Designing a nanobody against a phage gp6-like head-tail connector protein

The target is a bacterial phage gp6-like head-tail connector protein, from a family that helps join a phage's head to its tail. The site is mostly helical, with some adjoining loops.

Target: MDELLKEFKARMKIYHSSEDDNLKMILAASKEEIQSLVGMFDLTEYPRGKELIFERGRYAYNDQLEYFYPNFQESILNISIDLMSAGEDNGN

Starting nanobody: EVQLQESGGGLVQAGGSLRLSCAASGSISSYSVMGWYRQAPGKQREVVAVIVTGIGAKYVDSVKGRFTISRDNAKNTVYLQMNSLKPEDTAVYYCNVPPLGGRSAREWGKGTLVTVSS

The two are predicted to dock like this:
Amino acid sequence: MDELLKEFKARMKIYHSSEDDNLKMILAASKEEIQSLVGMFDLTEYPRGKELIFERGRYAYNDQLEYFYPNFQESILNISIDLMSAGEDNGN
Amino acid sequence: EVQLQESGGGLVQAGGSLRLSCAASGSISSYSVMGWYRQAPGKQREVVAVIVTGIGAKYVDSVKGRFTISRDNAKNTVYLQMNSLKPEDTAVYYCNVPPLGGRSAREWGKGTLVTVSS
């Protein structure tokens, strides 16, 4: 979480720590929601999945969460089909 | 323990249609993504389509416009409607869910054979 928070703050250009508790809550909710939606993945193995977690977090931080899902529908579907394919590769 | 059972395969002439069913034993409410795969003789198993609850469906290019995945949550069942079938669609078809965190891929069922004659 601390490394993820550092990365998120850098992406958001937030250089203070006064919102860290709120940002951690946003990131935790984003990670949980995205992985429940597309399946579990290792953030280091699936950079596109991590990007989705950060984008949902950015939308939530800016009070735009209702726009995230329509804007990212194709990304969510593409990641979902890729994870289904990766699971097959790992199985054999 | 959730088990998935495929059905609906058979022999059909090219241009024909079949509808496959994937019935789950137990609750599938924790699975937002479900998909169909196929394995032709001598080929690797490949994903064909996925459906993501509340989001939509995605297809591989070779079946786009001909196949439709759908989900009936009340029946714990996923369907694959296959139209305009071609001989190259001949395969054993399987349904499955993505790997859950810390787990290997789920074991495959027996599948359902689809044979498309020319």
């Amino acid at each position: 979480m601390d490394e993820l928070l550092k990365e998120f703050k850098a992406r958001m250009k937030i250089y203070h720590s006064s919102e860290d508790d709120n940002l951690k809550m946003i990131l935790a909710a984003s990670k949980e929601e995205i992985q429940s939606l597309v399946g579990m993945f290792d953030l280091t193995e699936y950079p596109r999945g991590k990007e989705l977690i950060f984008e949902r977090g950015r939308y939530a931080y800016n009070d735009q969460l209702e726009y995230f899902y329509p804007n990212f529908q194709e990304s969510i579907l593409n990641i979902s089909i890729d994870l289904m394919s990766a699971g097959e590769d790992n199985g054999n | 323990e959730v088990q998935l059972q495929e059905s609906g395969g058979g022999l059909v002439q090219a241009g024909g249609s079949l509808r496959l069913s994937c019935a789950a034993s137990g609750s599938i409410s924790s699975y937002s993504v479900m998909g169909w795969y196929r394995q032709a003789p001598g080929k690797q198993r490949e994903v064909v389509a996925v459906i993501v609850t509340g989001i939509g469906a995605k297809y591989v290019d070779s079946v786009k416009g001909r196949f439709t995945i759908s989900r009936d949550n009340a029946k714990n069942t996923v369907y694959l409607q296959m139209n305009s079938l071609k001989p190259e669609d001949t395969a054993v078809y399987y349904c499955n869910v993505p790997p859950l965190g810390g787990r290997s891929a789920r074991e495959w069922g027996k599948g359902t054979l689809v044979t498309v004659s020319s």

All structures and binding effects here are computed, not measured. Numbering is sequential along each chain, not an antibody scheme. Every swap is in the binder, and each mutant is built on and compared with the running best, initially the starting design.

We begin with N to D at position 96 and P to S at position 98, both in CDR3. P98 packs against target M84, which N96 only grazes. The predicted effect is negative. Neither new residue keeps a steady contact, and losing the proline ring's nonpolar surface may be part of the cost.

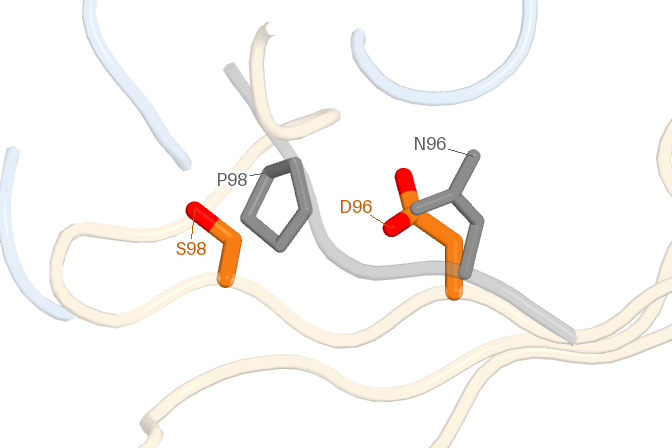
P98S and N96D, old binder overlaid on the new pose, with old side chains gray, new ones orange and no target residue (otherwise blue) close enough to draw. Only one of the repeated predictions is pictured each time, with dashes for its possible hydrogen bonds; the text goes by what most predictions agree on, which may be fewer bonds.

Next come G to A at position 56, in CDR2 at the edge of target L77, and P to R at position 98, against target M84. Predicted affinity is much lower. No reliable pose emerges, so contacts cannot explain the drop.

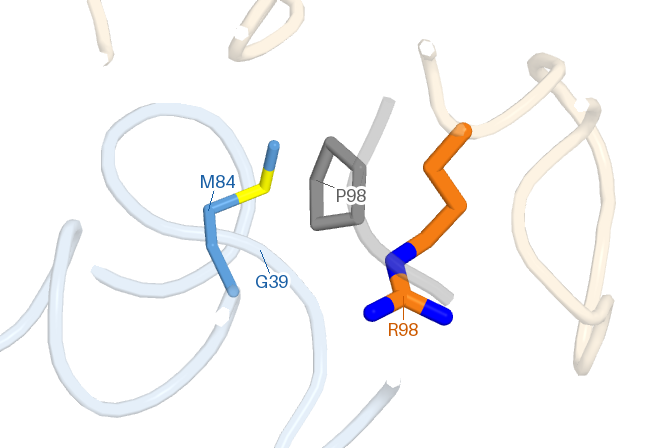
P98R overlaid on the earlier pose, with target G39 and M84.

Now take S to R at position 32 and S to N at position 104. In CDR1, S32 hydrogen-bonds to the backbone of target S36 and rests on L37; S104 has no steady partner. This mutant is predicted to bind more tightly and becomes the running best. R32 still engages S36 and L37 and adds a salt bridge to target E33, while N104 stays free. A long, positive side chain reaching an acid is the likely benefit, though neither swap is isolated.

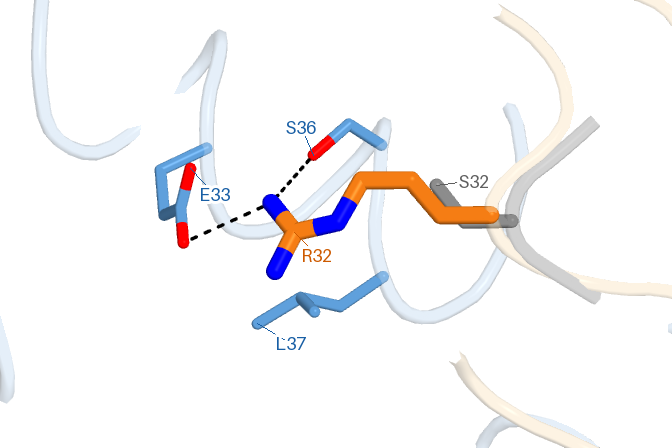
S32R with target E33, S36 and L37.

The next mutant combines V to N at position 33, P to L at position 98 and R to G at position 103. V33 packs against target L37, V38 and M84, P98 against G39 and M84, and R103 against nothing consistently. The predicted effect is positive, and all three carry forward. N33 hydrogen-bonds to the target's L37 backbone and S80, L98 rests on G39, and G103 brushes M40. Binder R45 also gains a salt bridge to target D89. Satisfying polar groups beside a nonpolar patch plausibly helps, but the credit belongs to the set.

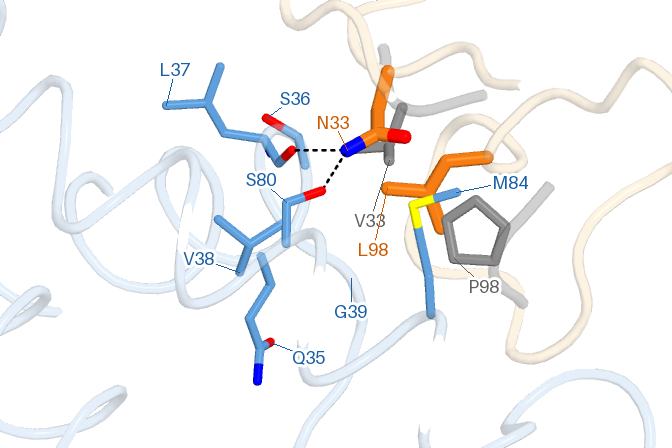
V33N and P98L with target Q35 through G39, S80 and M84.

Two conservative swaps follow: I to L at position 28, which has no stable contact, and T to S at position 53, which skims target L37. Predicted affinity is essentially unchanged, so neither is kept. Both new residues remain just as peripheral.

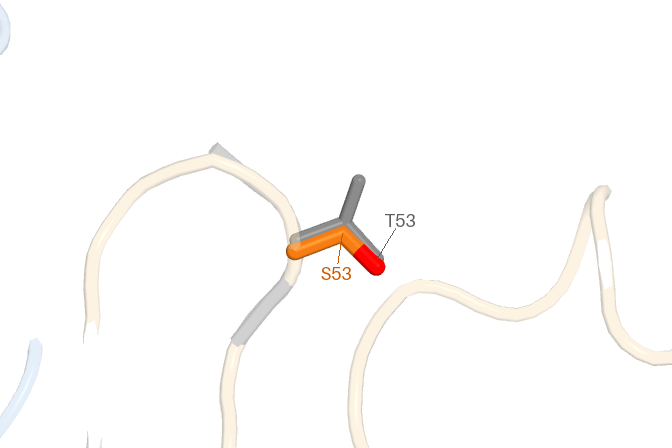
T53S, with no target residue close enough to draw.

Then come R to F at position 32, V to Q at position 50 and A to W at position 57. R32 holds target E33, S36 and L37, V50 sits on I81 and M84, and A57 grazes L77. The trio is predicted to destabilize the complex severely, and no dependable pose is found. Phenylalanine cannot form the salt bridge, but the added bulk in CDR2 could also be responsible.

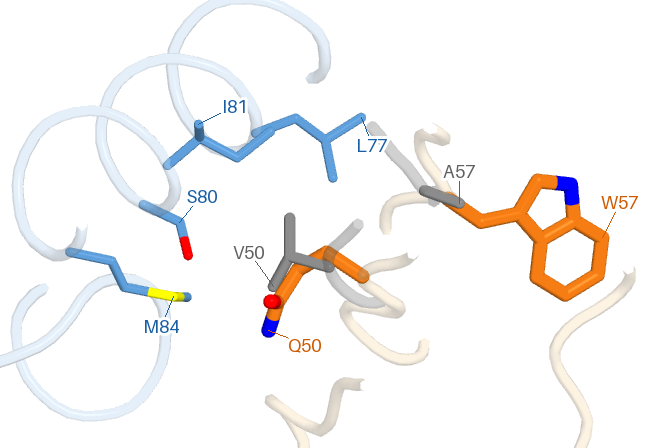
V50Q and A57W with target L77, S80, I81 and M84.

Another mutant pairs V to N at position 50, on target I81 and M84, with T to V at position 53, just beside L37. The predicted effect is neutral and the running best stays. N50 keeps the packing and hydrogen-bonds to target S80, while V53 remains marginal. A compact polar residue seems acceptable at 50, perhaps because it finds a partner.

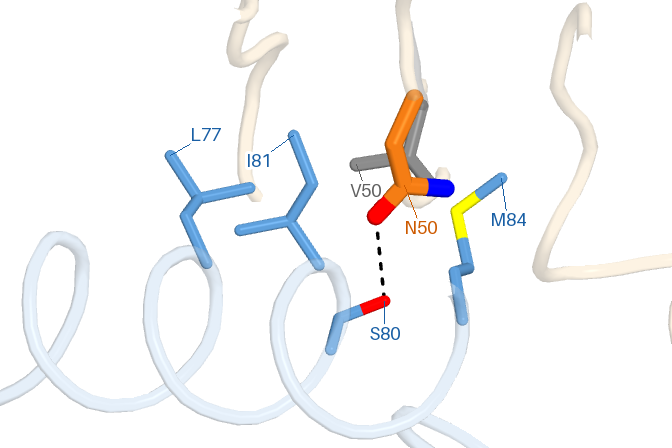
V50N with target L77, S80, I81 and M84.

Consider R to I at position 32, the partner of target E33, S36 and L37, with L to F at position 98, over target G39. This design is predicted to bind far more weakly. I32 keeps only L37, and binder N33 loses its bond to S80. F98 extends to M40, but that apparently cannot offset the lost polar contacts.

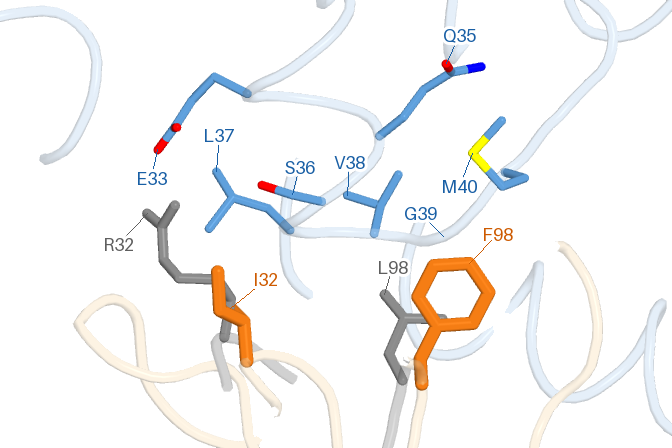
L98F and R32I with target E33 and Q35 through M40.

Next are R to Q at position 32, again at target E33, S36 and L37, and G to D at position 56, which skims Q73 and L77. The predicted effect is strongly negative, with no trustworthy pose to inspect. Glutamine lacks arginine's charge, and aspartate brings a negative one to a helix carrying target E74; either could hurt.

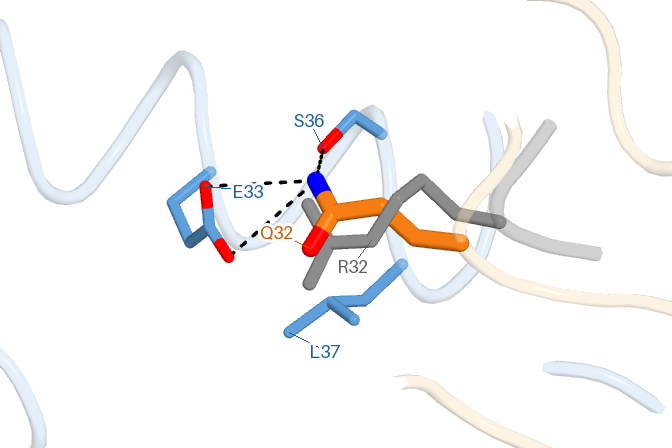
R32Q with target E33, S36 and L37.

The following mutant has R to K at position 32 and N to V at position 33. The old pair bonds to target E33, S36, the L37 backbone and S80. Predicted affinity is lower. K32 preserves the salt bridge and the S36 bond but leaves L37, while V33 merely packs on L37. Keeping the charge is not enough here, possibly because valine cannot replace asparagine's hydrogen bonds.

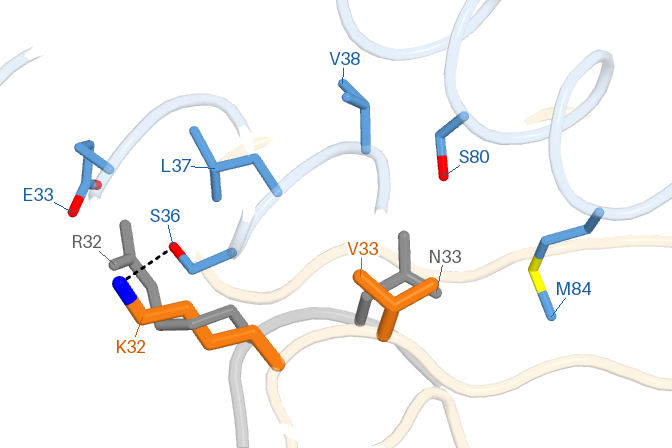
R32K and N33V with target E33, S36, L37, V38, S80 and M84.

Now try V to I at position 50, against target I81 and M84, and L to I at position 98, against G39. These swaps are predicted to destabilize the complex greatly. I50 adds contact with S80, whereas I98 only brushes V38 and G39. Side-chain shape may matter at both spots, but the contacts hardly explain so large a loss.

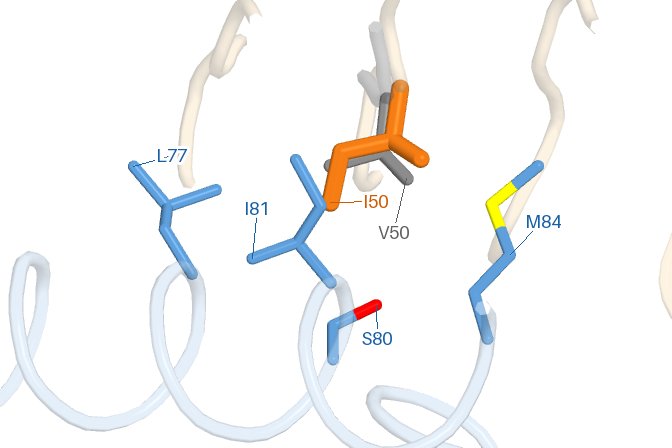
V50I with target L77, S80, I81 and M84.

Next, I to M at position 55 comes with G to S at position 102. I55 lies across target Y69, Q73, I76 and L77, with a backbone hydrogen bond to Q73; G102 grazes M40. Predicted affinity holds steady, and neither swap is adopted. M55 reproduces those contacts and S102 settles against M40, suggesting that another nonpolar chain can serve at 55.

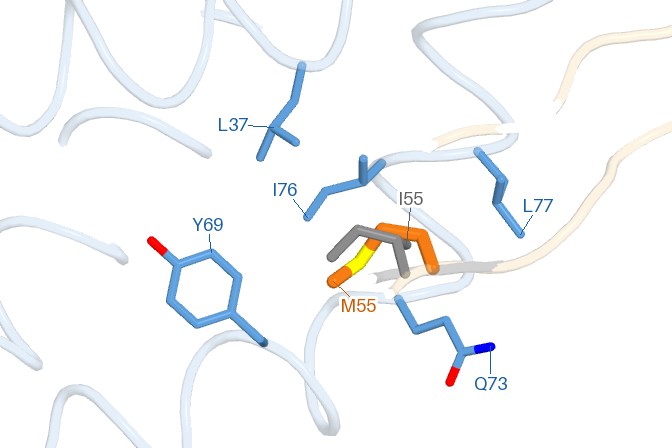
I55M with target L37, Y69, Q73, I76 and L77.

Then we have G to W at position 56, near target Q73 and L77, and G to W at position 102, near M40. The mutant is predicted to bind much more weakly. Yet W56 covers Y69, Q73, I76 and L77 and hydrogen-bonds to Q73, and W102 reaches K31, Q35 and M40. Meanwhile binder V52 loses L37 and I55 loses Y69. The rings may displace useful neighbours, or the loops may need glycine's backbone freedom.

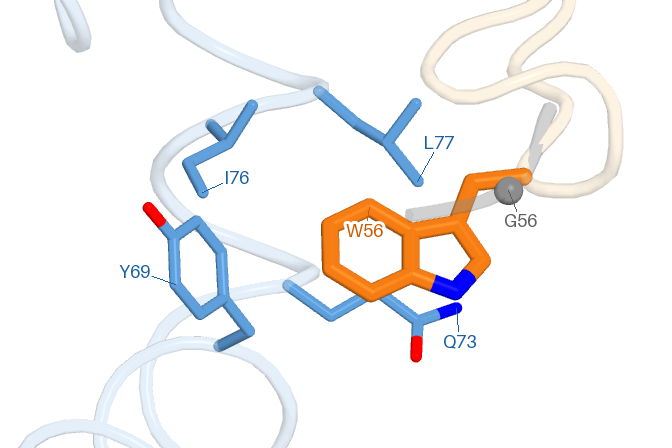
G56W with target Y69, Q73, I76 and L77.

Also in CDR2 are V to P at position 50, on target I81 and M84, and V to T at position 52, on L37 and L77. Predicted affinity falls sharply. P50 retains its partners, but T52 loses L77. Proline may distort the strand, and threonine puts a hydroxyl between two leucines.

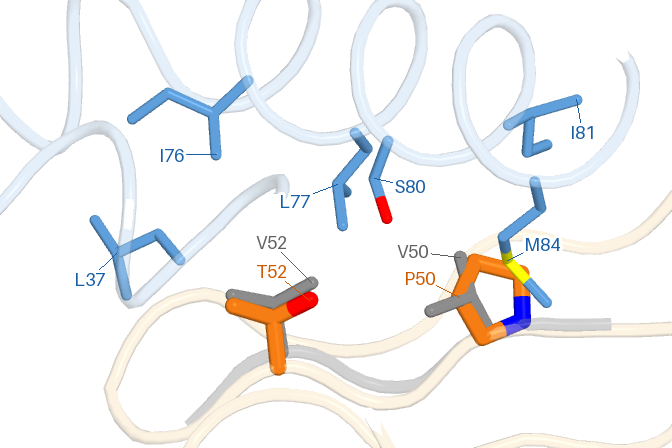
V50P and V52T with target L37, I76, L77, S80, I81 and M84.

Back in CDR1, take R to S at position 32 and N to T at position 33, the pair that bonds to target E33, S36, L37 and S80. The predicted effect is large and negative. S32 only packs on L37, and T33 keeps just the L37 backbone bond. The shorter side chains probably cannot reach the other partners.

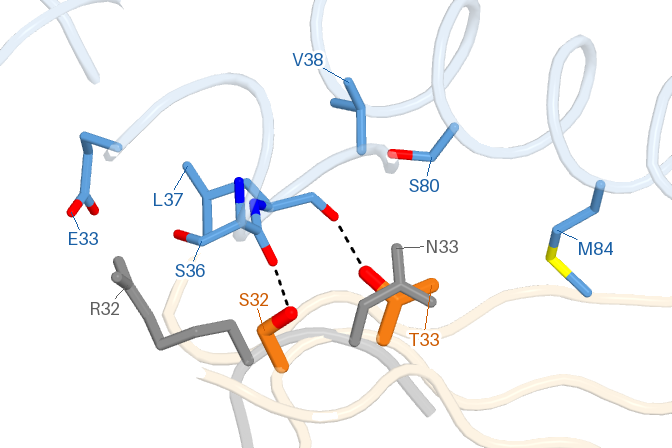
N33T and R32S with target E33, S36, L37, V38, S80 and M84.

In CDR3 come G to R at position 103, N to S at position 104 and A to V at position 105. The old residues lightly touch target M40, E88 and D89. The predicted effect is negligible, so the running best stands. S104 packs on M40, while R103 and V105 only skim M40 and N92. This stretch seems permissive, which hints that the earlier gains came from the swaps accompanying those at 103 and 104.

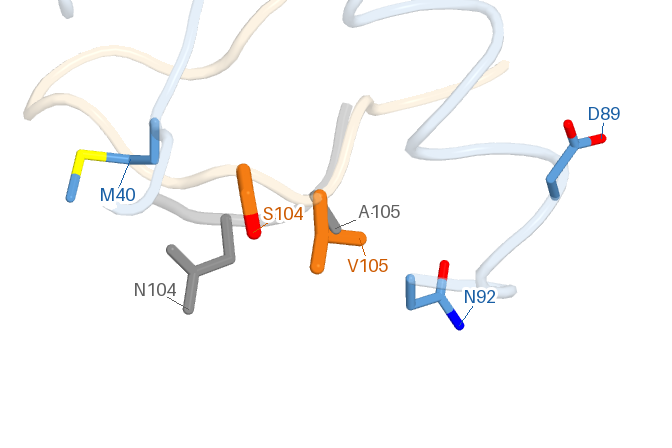
N104S and A105V with target M40, D89 and N92.

Another mutant joins T to S at position 53, at the fringe of target L37, with Y to V at position 59, which has no steady contact. It is predicted to stabilize the complex and becomes the running best. Neither residue gains a partner, though binder I55 now packs on L37. Since S53 made no difference alongside L28, an indirect effect of V59 is plausible, but the contacts do not settle it.

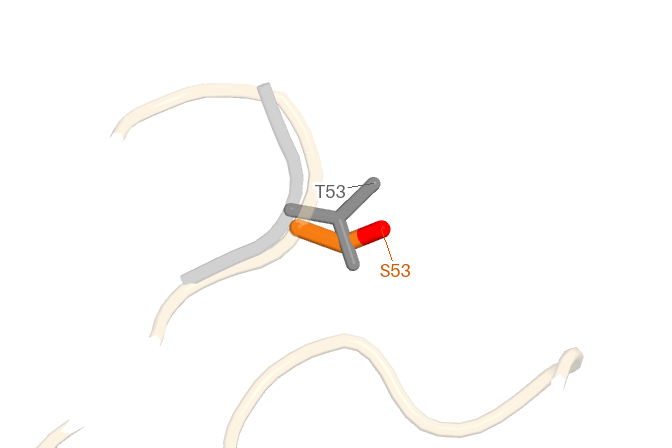
T53S, with no target residue near enough to show.

Next come I to L at position 28 and L to P at position 100, neither in steady contact with the target. Predicted affinity stays about level, and the swaps are dropped. The replacements make no lasting contact either.

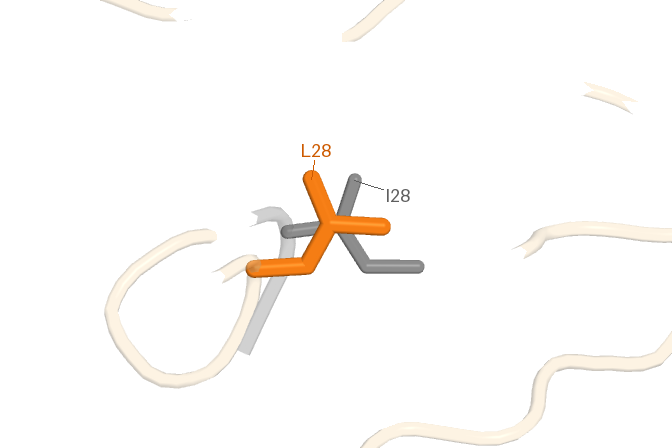
I28L, with no target residue within drawing range.

The overall best carries S32R, V33N, T53S, Y59V, P98L, R103G and S104N. It has a confidently modelled interface and is predicted to bind far more tightly than the start.

Final design: EVQLQESGGGLVQAGGSLRLSCAASGSISSYRNMGWYRQAPGKQREVVAVIVSGIGAKVVDSVKGRFTISRDNAKNTVYLQMNSLKPEDTAVYYCNVLPLGGGNAREWGKGTLVTVSS

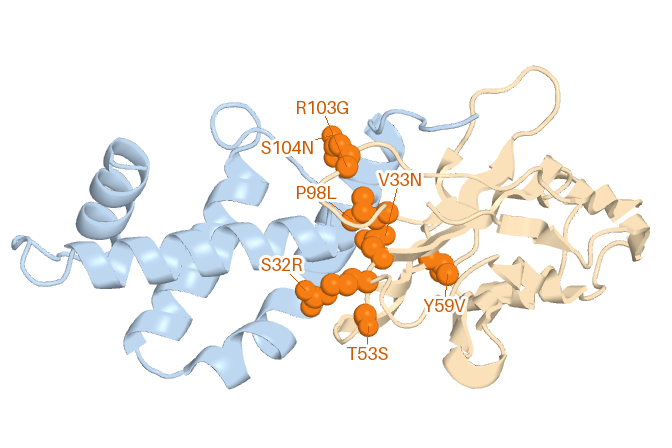
The final complex, target pale blue and binder pale orange, with side chains changed from the start as orange spheres.

For this target, the predictions favor polar anchors beside a snug nonpolar core. Binder position 32 wants arginine's reach and charge for target E33 and S36, and position 33 an asparagine bridging the L37 backbone and S80. Binder V47, V50, V52 and I55 cover target L37, I76, L77, I81 and M84, with asparagine tolerated at 50 and methionine at 55. Binder K58, never varied, pairs with target E74 and N78. In CDR3, L98 rests on target G39, N104 bonds to the M40 backbone and R106 packs on M84, though 103 to 105 look forgiving.

The predictions argue against replacing R32, N33 or G56, putting proline or isoleucine at 50, making 52 polar, or adding large aromatics at the rim. Each warning comes from combined swaps, so none is established alone, but extra contact area by itself does not raise predicted affinity.